# Side-chain swaps in a minibinder against a VapC family toxin

The target is a type II toxin-antitoxin system VapC family toxin from Hydrogenophaga sp.

Target sequence: MITHLLDTNIISYALRPQNQRLAHRLHAAMVDEYVGISVITRAEIRAGQCRMEAQDKRRGAIDQMLDALPTLVWTTQAADLYGEAHTLLMNKGQPIGSLDVQIAVHAMAENLVLVTHNTRHFERIPGLKLEDWMV

Starting binder sequence: LLEELYEEAKRLVRRVRRDYRKLRRRARSEEEKRAVRNMKQIIKHFEKASKQVEKVIRDGDKDLEAYYVQHLRALIEASKSAIRRYEELTR

Computed backbone of the complex, before any changes:
């Protein structure tokens, strides 16, 4: 059962050699199958992959990783929550990028914990459960 | 290091596959069903990674080696835990 949703930056950080503890934790979570990504995160990862040179060895690792990670489709419930969250953040003068809000409300709609290192960014959204796997 | 861990993971996953086949036919309790699911997940994730791991062993790449070393360590740990759980459930 999926309980955690990974943000895009966590995936990028896990591929860096200095973040071996994060990589190990991510792999353990993937084997236990309690983590997934939003289709929005998948789109961001694919866009980044398309910008890589054809000979970049990371392209194959990204293909393998996306094959191993469950991708959750974005729902009408997330869309309704987006309207509330977007309006709240605009009214507070604390805007967050549209894709980040979409990922956050996806986690909220599915009652998932969002895994991110950017907790100060996401804590602006009330009711969003967060974990930082970099700490 | 990566090649050594890959050979170790292969050995352990072969044992997990045998244990999975045996328990899958008899699993009735929630504990037994969770163990079967866990073994199936270990096998699946090893198989999904194996082609890329072999490519990294062959072609090299320091960053990808570090990444897949951690993947294999996670699989080895999960495999050892699953084998111990199987032994507990079948005593």
């Amino acid at each position: 059962m999926i309980t955690h949703l990974l943000d895009t930056n966590i995936i990028s950080y896990a591929l860096r050699p200095q973040n071996q503890r994060l990589a190990h934790r991510l792999h353990a979570a993937m084997v236990d199958e309690y983590v997934g990504i939003s289709v929005i995160t998948r789109a961001e990862i694919r866009a980044g992959q398309c910008r890589m040179e054809a000979q970049d060895k990371r392209r194959g690792a990204i293909d393998q990783m996306l094959d191993a990670l469950p991708t959750l489709v974005w729902t009408t419930q997330a869309a309704d929550l987006y309207g509330e969250a977007h309006t709240l953040l605009m009214n507070k003068g604390q805007p967050i990028g549209s894709l980040d809000v979409q990922i956050a409300v996806h986690a909220m709609a599915e009652n998932l914990v969002l895994v991110t290192h950017n907790t100060r960014h996401f804590e602006r959204i009330p009711g969003l459960k967060l974990e930082d796997w970099m700490v | 290091l990566l090649e050594e861990l890959y050979e170790e993971a292969k050995r352990l996953v072969r044992r997990v596959r045998r244990d999975y086949r045996k328990l899958r036919r008899r699993a009735r309790s929630e504990e037994e069903k969770r163990a079967v699911r866990n073994m199936k997940q270990i096998i699946k994730h090893f198989e999904k990674a194996s082609k890329q791991v072999e490519k990294v062993i062959r072609d090299g790449d320091k960053d990808l080696e570090a990444y897949y070393v951690q993947h294999l360590r996670a699989l080895i740990e999960a495999s050892k835990s699953a084998i111990r759980r199987y032994e507990e459930l079948t005593r």

All structures and binding effects described here come from prediction rather than measurement.

## Variant 1: Q41M, K48L, A74V

Q: What do the binder swaps Q41M, K48L and A74V do to predicted binding?

A: They weaken it greatly, leaving no reliable model of the complex. In the parent sequence, here the starting design, Q41 hydrogen-bonds to target E33, K48 forms a salt bridge with target D67, and A74 rests against target H27 and A28. Methionine and leucine cannot keep those polar links, but no swap can be blamed individually.

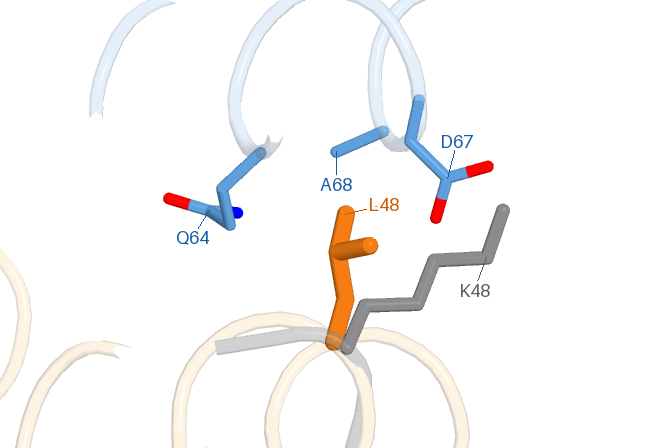
K48L, overlaid on the parent's pose near target Q64, D67 and A68, with the old side chain gray, the new one orange and target residues blue. In every panel, a dashed line is a polar contact in that particular model; the text goes by what most predictions agree on, which may be fewer bonds.

## Variant 2: H45R, A66S, H71Y

Q: Does the H45R, A66S, H71Y variant hold the target more tightly?

A: Seemingly not; its predicted grip loosens sharply. Binder H45 sits among target M30, V31, E33 and A68. Arginine keeps its hydrogen bond to the M30 backbone and adds one to the A68 backbone, but loses E33. Binder Y71 trades a hydrogen bond with target H27 for one with Q64, while S66 still touches target P17. Binder K44 also loses its salt bridge to target E33, so the new bonds may not repay what is lost.

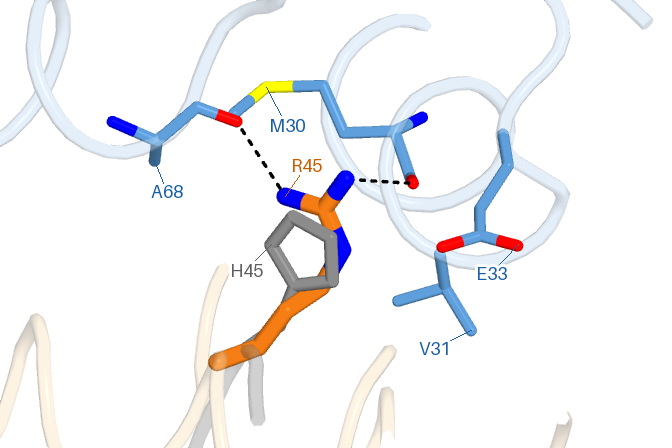
H45R beside target M30, V31, E33 and A68.

## Variant 3: H71N

Q: If the binder carried H71N, would binding get stronger?

A: No, it is predicted to become far weaker, with no dependable pose. Binder H71, on helix 3, both lies against target H27 and hydrogen-bonds to it. Asparagine can also form hydrogen bonds, but it is shorter and has no ring, so histidine's reach and shape probably matter.

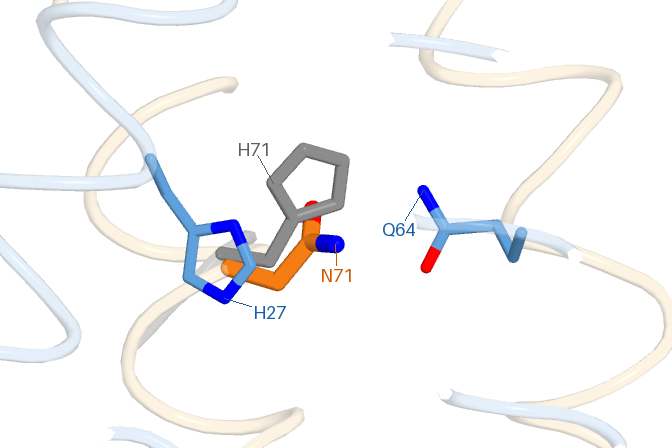
H71N near target H27 and Q64.

## Variant 4: H45Y, D61Y, R73S

Q: What do H45Y, D61Y and R73S do to binding?

A: Predicted binding drops steeply, and the binder cannot be placed with confidence. In the parent, loop residue D61 touches target K57, and R73 only grazes target H24. H45 has much more to lose, and a larger tyrosine may not fit its niche by target M30 and E33, though that swap is not tested alone.

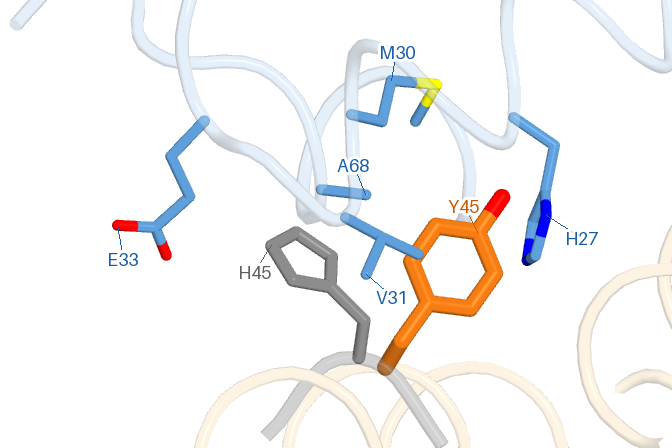
H45Y among target H27, M30, V31, E33 and A68.

## Variant 5: Q52N

Q: Does the Q52N variant grip the target more tightly?

A: Apparently not; its modelled hold loosens. Binder Q52, on helix 2, lies along target G60, A61 and Q64. Asparagine, one carbon shorter, exchanges that packing for a hydrogen bond to the target's G60 backbone. Binder K44 and H45 also lose their polar links to target E33, and binder D59 its backbone bond to target K57. Glutamine's length seems to help seat the whole helix.

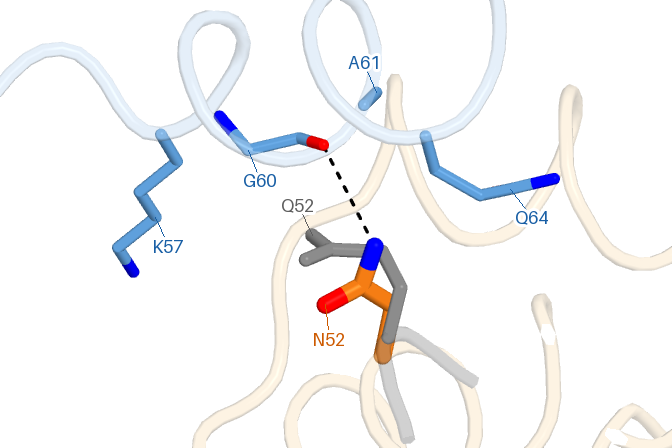
Q52N beside target K57, G60, A61 and Q64.

## Variant 6: K33R, H45R, Q70F

Q: If the binder carried K33R, H45R and Q70F, would binding get stronger?

A: No, it is expected to weaken severely, and no trustworthy pose emerges. Binder K33 has no lasting target contact to lose. Q70, however, hydrogen-bonds to target Q20 and nestles against A23 and H24, and phenylalanine cannot make that bond. With H45 replaced too, the cause remains unresolved.

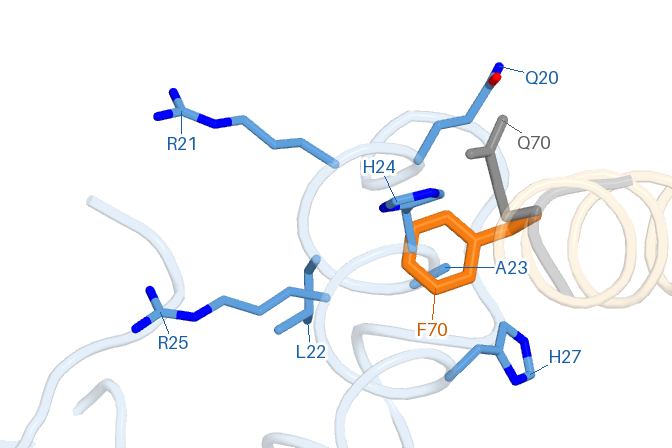
Q70F, overlaid on the parent's pose near target Q20, A23, H24 and H27.

## Variant 7: Q41R, D61W, A66V

Q: What do Q41R, D61W and A66V do to binding?

A: Nothing notable; predicted binding holds steady, and the parent sequence stays. Binder R41 touches target E33 without the old hydrogen bond, W61 still meets target K57, and V66 reaches target Q20 as well as P17. Binder L64 gains contact with target A61, while binder D59 and G60 lose their backbone bonds to target K57. Gains and losses may cancel.

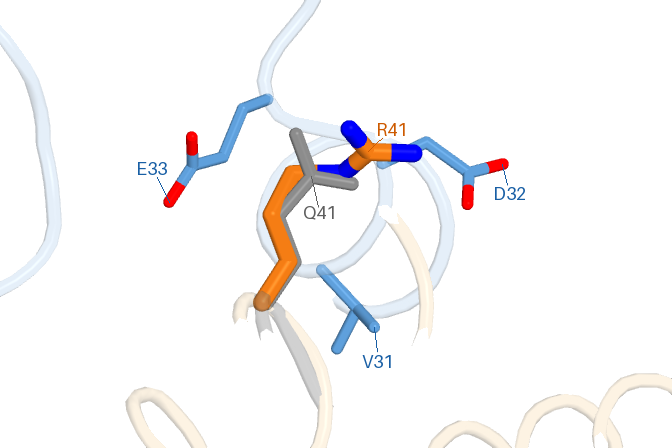
Q41R beside target V31, D32 and E33.

## Variant 8: Y68F

Q: Does the Y68F variant hold on more tightly?

A: Seemingly not; the predicted grip is far looser and the pose uncertain. Binder Y68 rests against target A61 and Q64 and hydrogen-bonds to Q64. Phenylalanine keeps the ring and removes only the hydroxyl, which suggests that this bond is important.

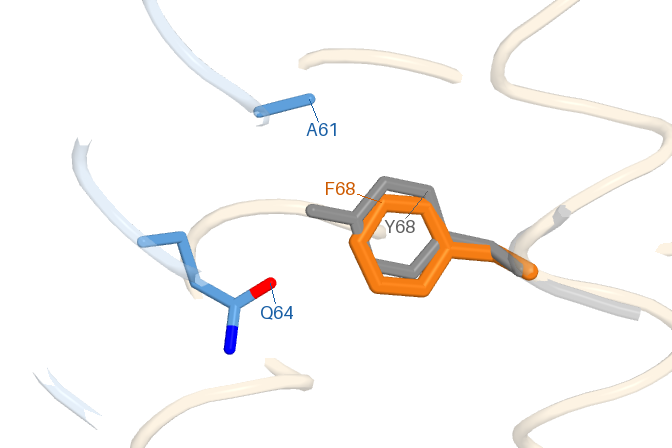
Y68F, overlaid on the parent's pose near target A61 and Q64.

## Variant 9: G60Y, Y67L, H71Q

Q: If the binder carried G60Y, Y67L and H71Q, would binding get stronger?

A: No, modelled binding would fall sharply, with no convincing complex. Binder Y67 spreads across target A14, L15, H27 and M65, a largely nonpolar patch that leucine may underfill. H71Q removes another ring next to target H27. Binder G60, whose backbone bonds to target K57, lies in a loop that may need glycine's flexibility. Any of these could contribute.

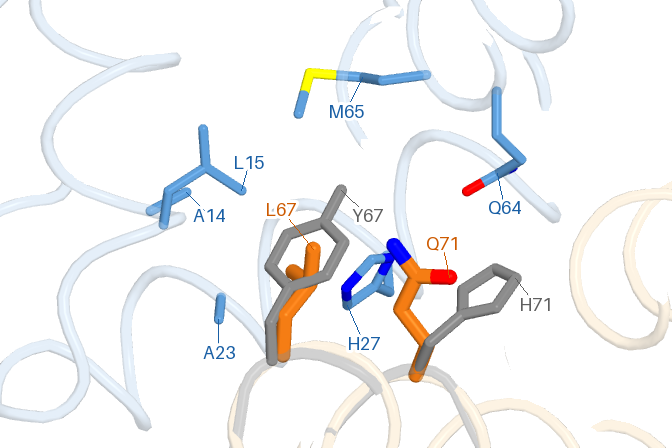
Y67L and H71Q, overlaid on the parent's pose near target A14, L15, H27, Q64 and M65.

## Variant 10: Q41D, Y68K, E77D

Q: What do Q41D, Y68K and E77D do to binding?

A: They greatly weaken predicted binding and leave the pose unresolved. Q41D puts a negative charge where the binder meets acidic target E33. Y68K removes the tyrosine that bonds to target Q64, and E77D shortens the side chain that bonds to target H24. The damage fits variant 8, though the effects cannot be separated.

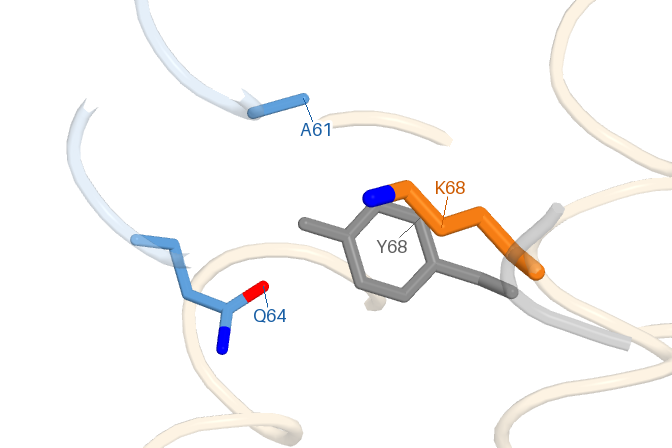
Y68K, overlaid on the parent's pose near target A61 and Q64.

## Variant 11: R37Q, Q41N, K48L

Q: Does the R37Q, Q41N, K48L variant hold the target more tightly?

A: Seemingly yes; predicted binding improves, and this becomes the parent sequence. Binder position 37 has no persistent target contact before or after. N41 touches target E33 without the hydrogen bond. L48 stays against target D67 and A68 but gives up lysine's salt bridge and hydrogen bond to D67. Leucine may suit the nonpolar A68, yet the contacts do not explain the gain, and no swap earns sole credit.

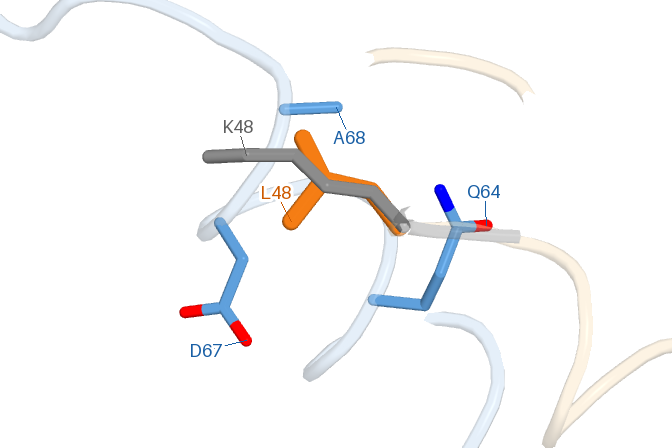
K48L beside target Q64, D67 and A68.

## Variant 12: D63Y, R73H, L75F

Q: If the new parent carried D63Y, R73H and L75F, would binding get stronger?

A: No, it is predicted to weaken instead. Binder Y63 touches target P17 as aspartate does, and H73, like arginine, only brushes target H24. F75 loses leucine's contact with target V31, while binder A74 gains one with target H24. The added aromatic rings find no new partners, and phenylalanine may be the wrong shape for its site.

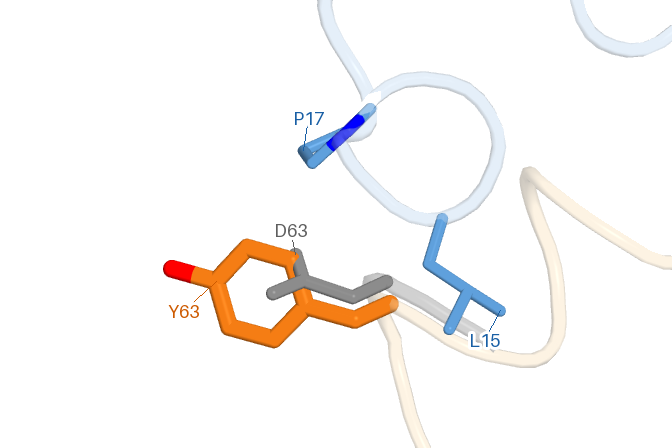
D63Y near target L15 and P17.

## Variant 13: L48Y, Y67F, Q70L

Q: What do L48Y, Y67F and Q70L do to binding?

A: Computed binding falls a long way, with no credible pose. L48Y adds bulk beside target D67 and A68, Y67F strips the hydroxyl from the ring by target L15 and M65, and Q70L forfeits the hydrogen bond to target Q20. Binder Y67 bonds to target H27 through its backbone, so this result does not show that its hydroxyl is needed.

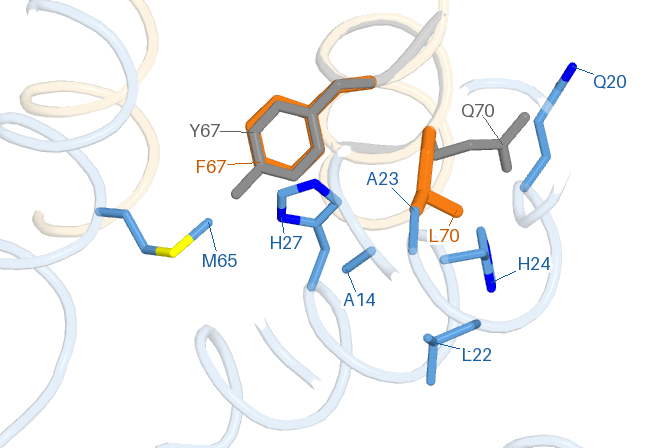
Y67F and Q70L, overlaid on the parent's pose near target A14, Q20, A23, H24, H27 and M65.

## Variant 14: N41E, A49H, Y67L

Q: Does the N41E, A49H, Y67L variant grip more tightly?

A: Evidently not in the prediction, where its hold is much weaker and its placement unreliable. N41E brings like charges together at target E33, and A49H enlarges a residue that just skims target Q64. Y67L again removes the ring from target A14, L15, H27 and M65. Repulsion, crowding and lost packing are all plausible causes.

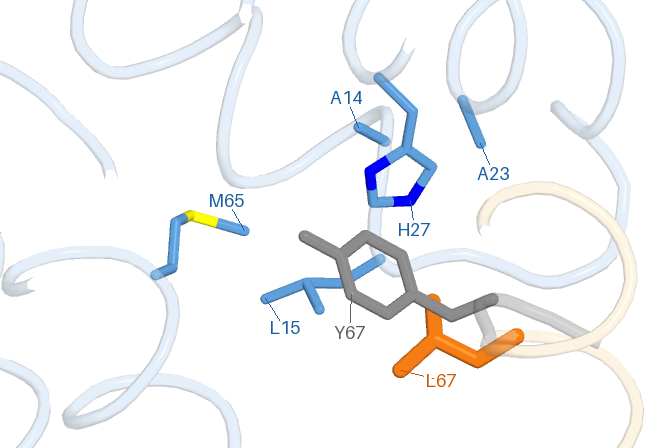
Y67L, overlaid on the parent's pose near target A14, L15, A23, H27 and M65.

## Variant 15: Q70K

Q: If the binder carried Q70K, would binding get stronger?

A: No, predicted binding would be far weaker. Lysine still touches target Q20 and A23 but loses the hydrogen bond to Q20 and the contact with H24. Along helix 3, binder A66 leaves target P17, A74 leaves target A28, and E77 loses its bond to target H24. Glutamine's neutral amide probably helps anchor this stretch, which also fits the poor showing of variants with phenylalanine or leucine here.

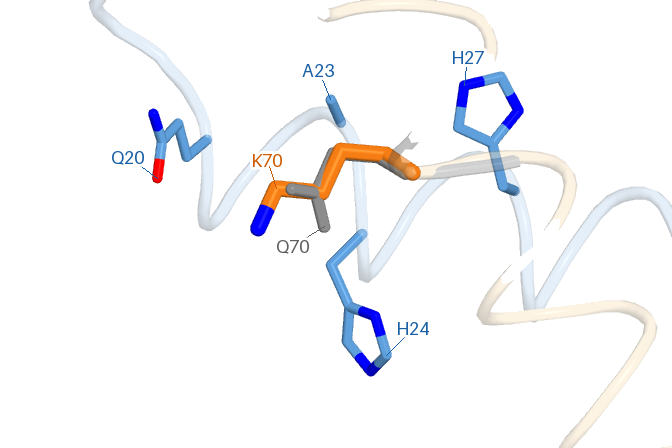
Q70K beside target Q20, A23, H24 and H27.

## Variant 16: N41F, K44A, D63P

Q: What do N41F, K44A and D63P do to binding?

A: They cut predicted binding drastically, and no firm pose is found. N41F sets a nonpolar ring by target E33, while K44A removes the salt bridge to that residue. D63P, next to target P17, puts proline into helix 3 and could alter its backbone. Their separate costs are unknown.

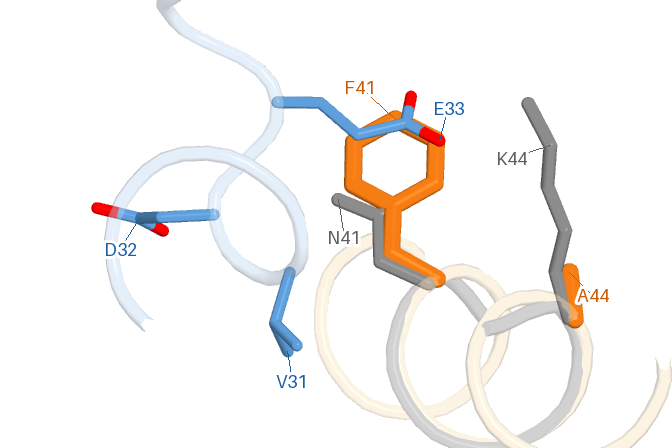
N41F and K44A, overlaid on the parent's pose near target V31, D32 and E33.

## Variant 17: A49F, D63V, A74L

Q: Does the A49F, D63V, A74L variant hold on more tightly?

A: Seemingly not; its modelled grip loosens greatly, leaving the pose in doubt. Both alanines give way to much larger side chains, A49 by target Q64 and A74 against target H27 and A28, so crowding is possible. D63V, beside target P17, also removes an acid of the kind that often stabilizes the start of a helix.

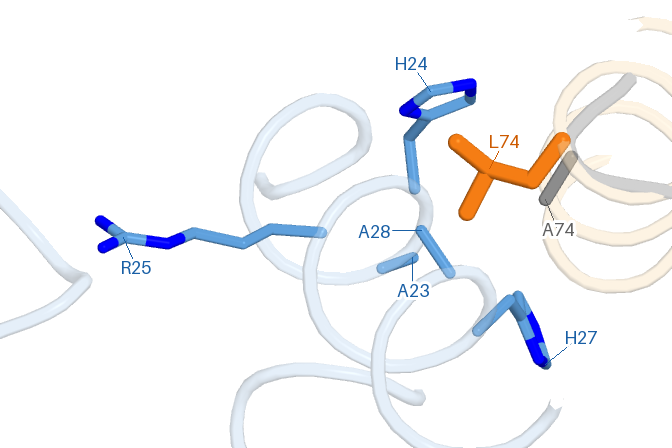
A74L, overlaid on the parent's pose near target A23, H24, R25, H27 and A28.

## Variant 18: A74V

Q: If the binder carried A74V, would binding get stronger?

A: Yes, it is predicted to get stronger, and this variant becomes the parent sequence. Valine keeps alanine's contacts with target H27 and A28 and extends to H24 and V31, apparently filling spare room. That seems to outweigh the contacts lost by binder L48, Y68 and L75 with target D67, A61 and V31, respectively. Variant 1 also carries A74V and K48L but differs at binder positions 37 and 41, so a combination's poor result need not condemn each swap.

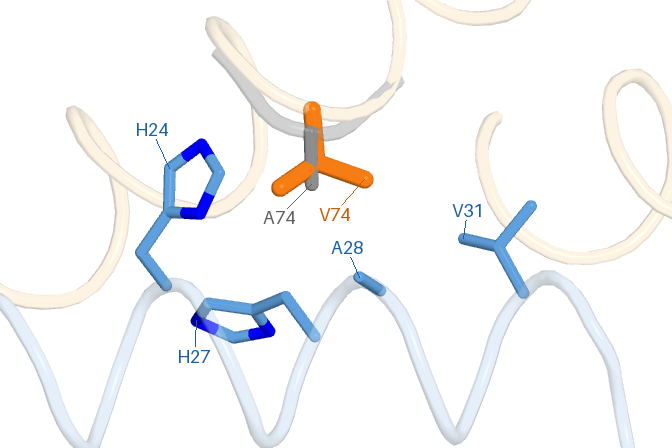
A74V among target H24, H27, A28 and V31.

## Variant 19: A49Q, D59E, L75F

Q: What do A49Q, D59E and L75F do to binding?

A: They weaken predicted binding greatly, so the parent stays. Binder Q49 makes fuller contact with target Q64, E59 keeps the backbone bond to target K57, and F75 loses leucine's faint touch on target V31. Binder Y68 shifts its packing from target Q64 to A61, H71 loses its bond to target H27, and V74 parts from target V31. Added bulk may unsettle helix 3.

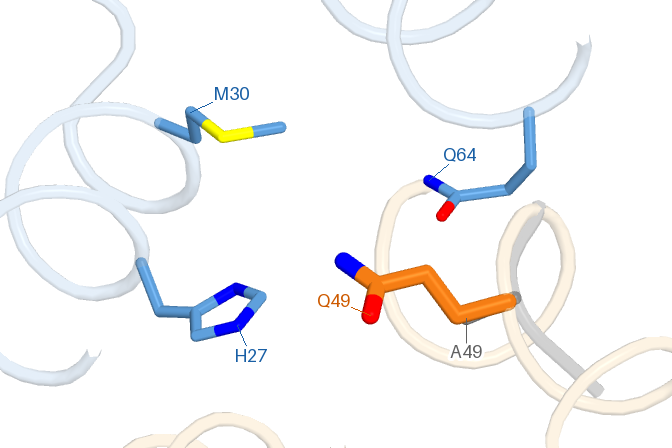
A49Q near target H27, M30 and Q64.

## The resulting design

The best design overall is variant 18, which carries R37Q, Q41N, K48L and A74V. It is predicted to bind better than the start, with a confidently modelled interface in which binder N41 also hydrogen-bonds to the target's V31 backbone.

Final sequence: LLEELYEEAKRLVRRVRRDYRKLRRRARSEEEKRAVQNMKNIIKHFELASKQVEKVIRDGDKDLEAYYVQHLRVLIEASKSAIRRYEELTR

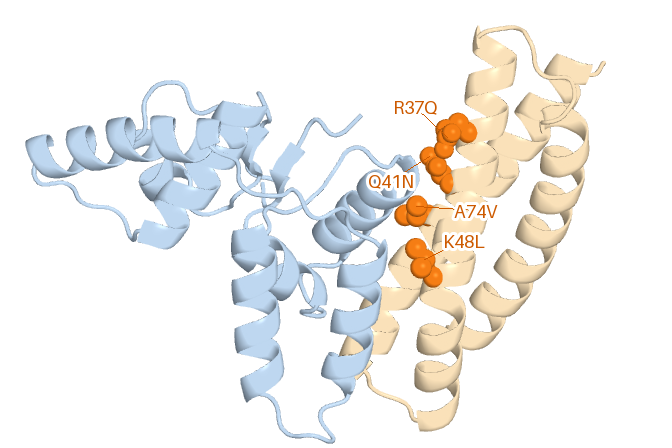
The whole final complex, with the target pale blue, the binder pale orange and side chains that differ from the start as orange spheres.

## What this target wants from a binder

On binder helix 3, the predictions favor Y68 bonding to target Q64, Q70 bonding to target Q20, H71 against target H27, and a compact, nonpolar V74 among target H24, H27, A28 and V31. Single swaps support each of these. Y67 covers the patch around target L15 and M65 and appears worth keeping, though it is only ever changed alongside other residues.

On helix 2, they favor the full length of Q52 along target G60, A61 and Q64. Less directly, they support H45 by target M30, K44 paired with target E33, and N41 with L48, the latter against target A68. The binder's loop meets target K57 and seems able to accept a bulky residue at position 61.

The predictions argue against shortening binder Q52 or H71, removing the Y68 hydroxyl, or putting lysine at 70. Evidence from combined swaps also cautions against acids at binder position 41, larger residues at 49, and phenylalanine at 75.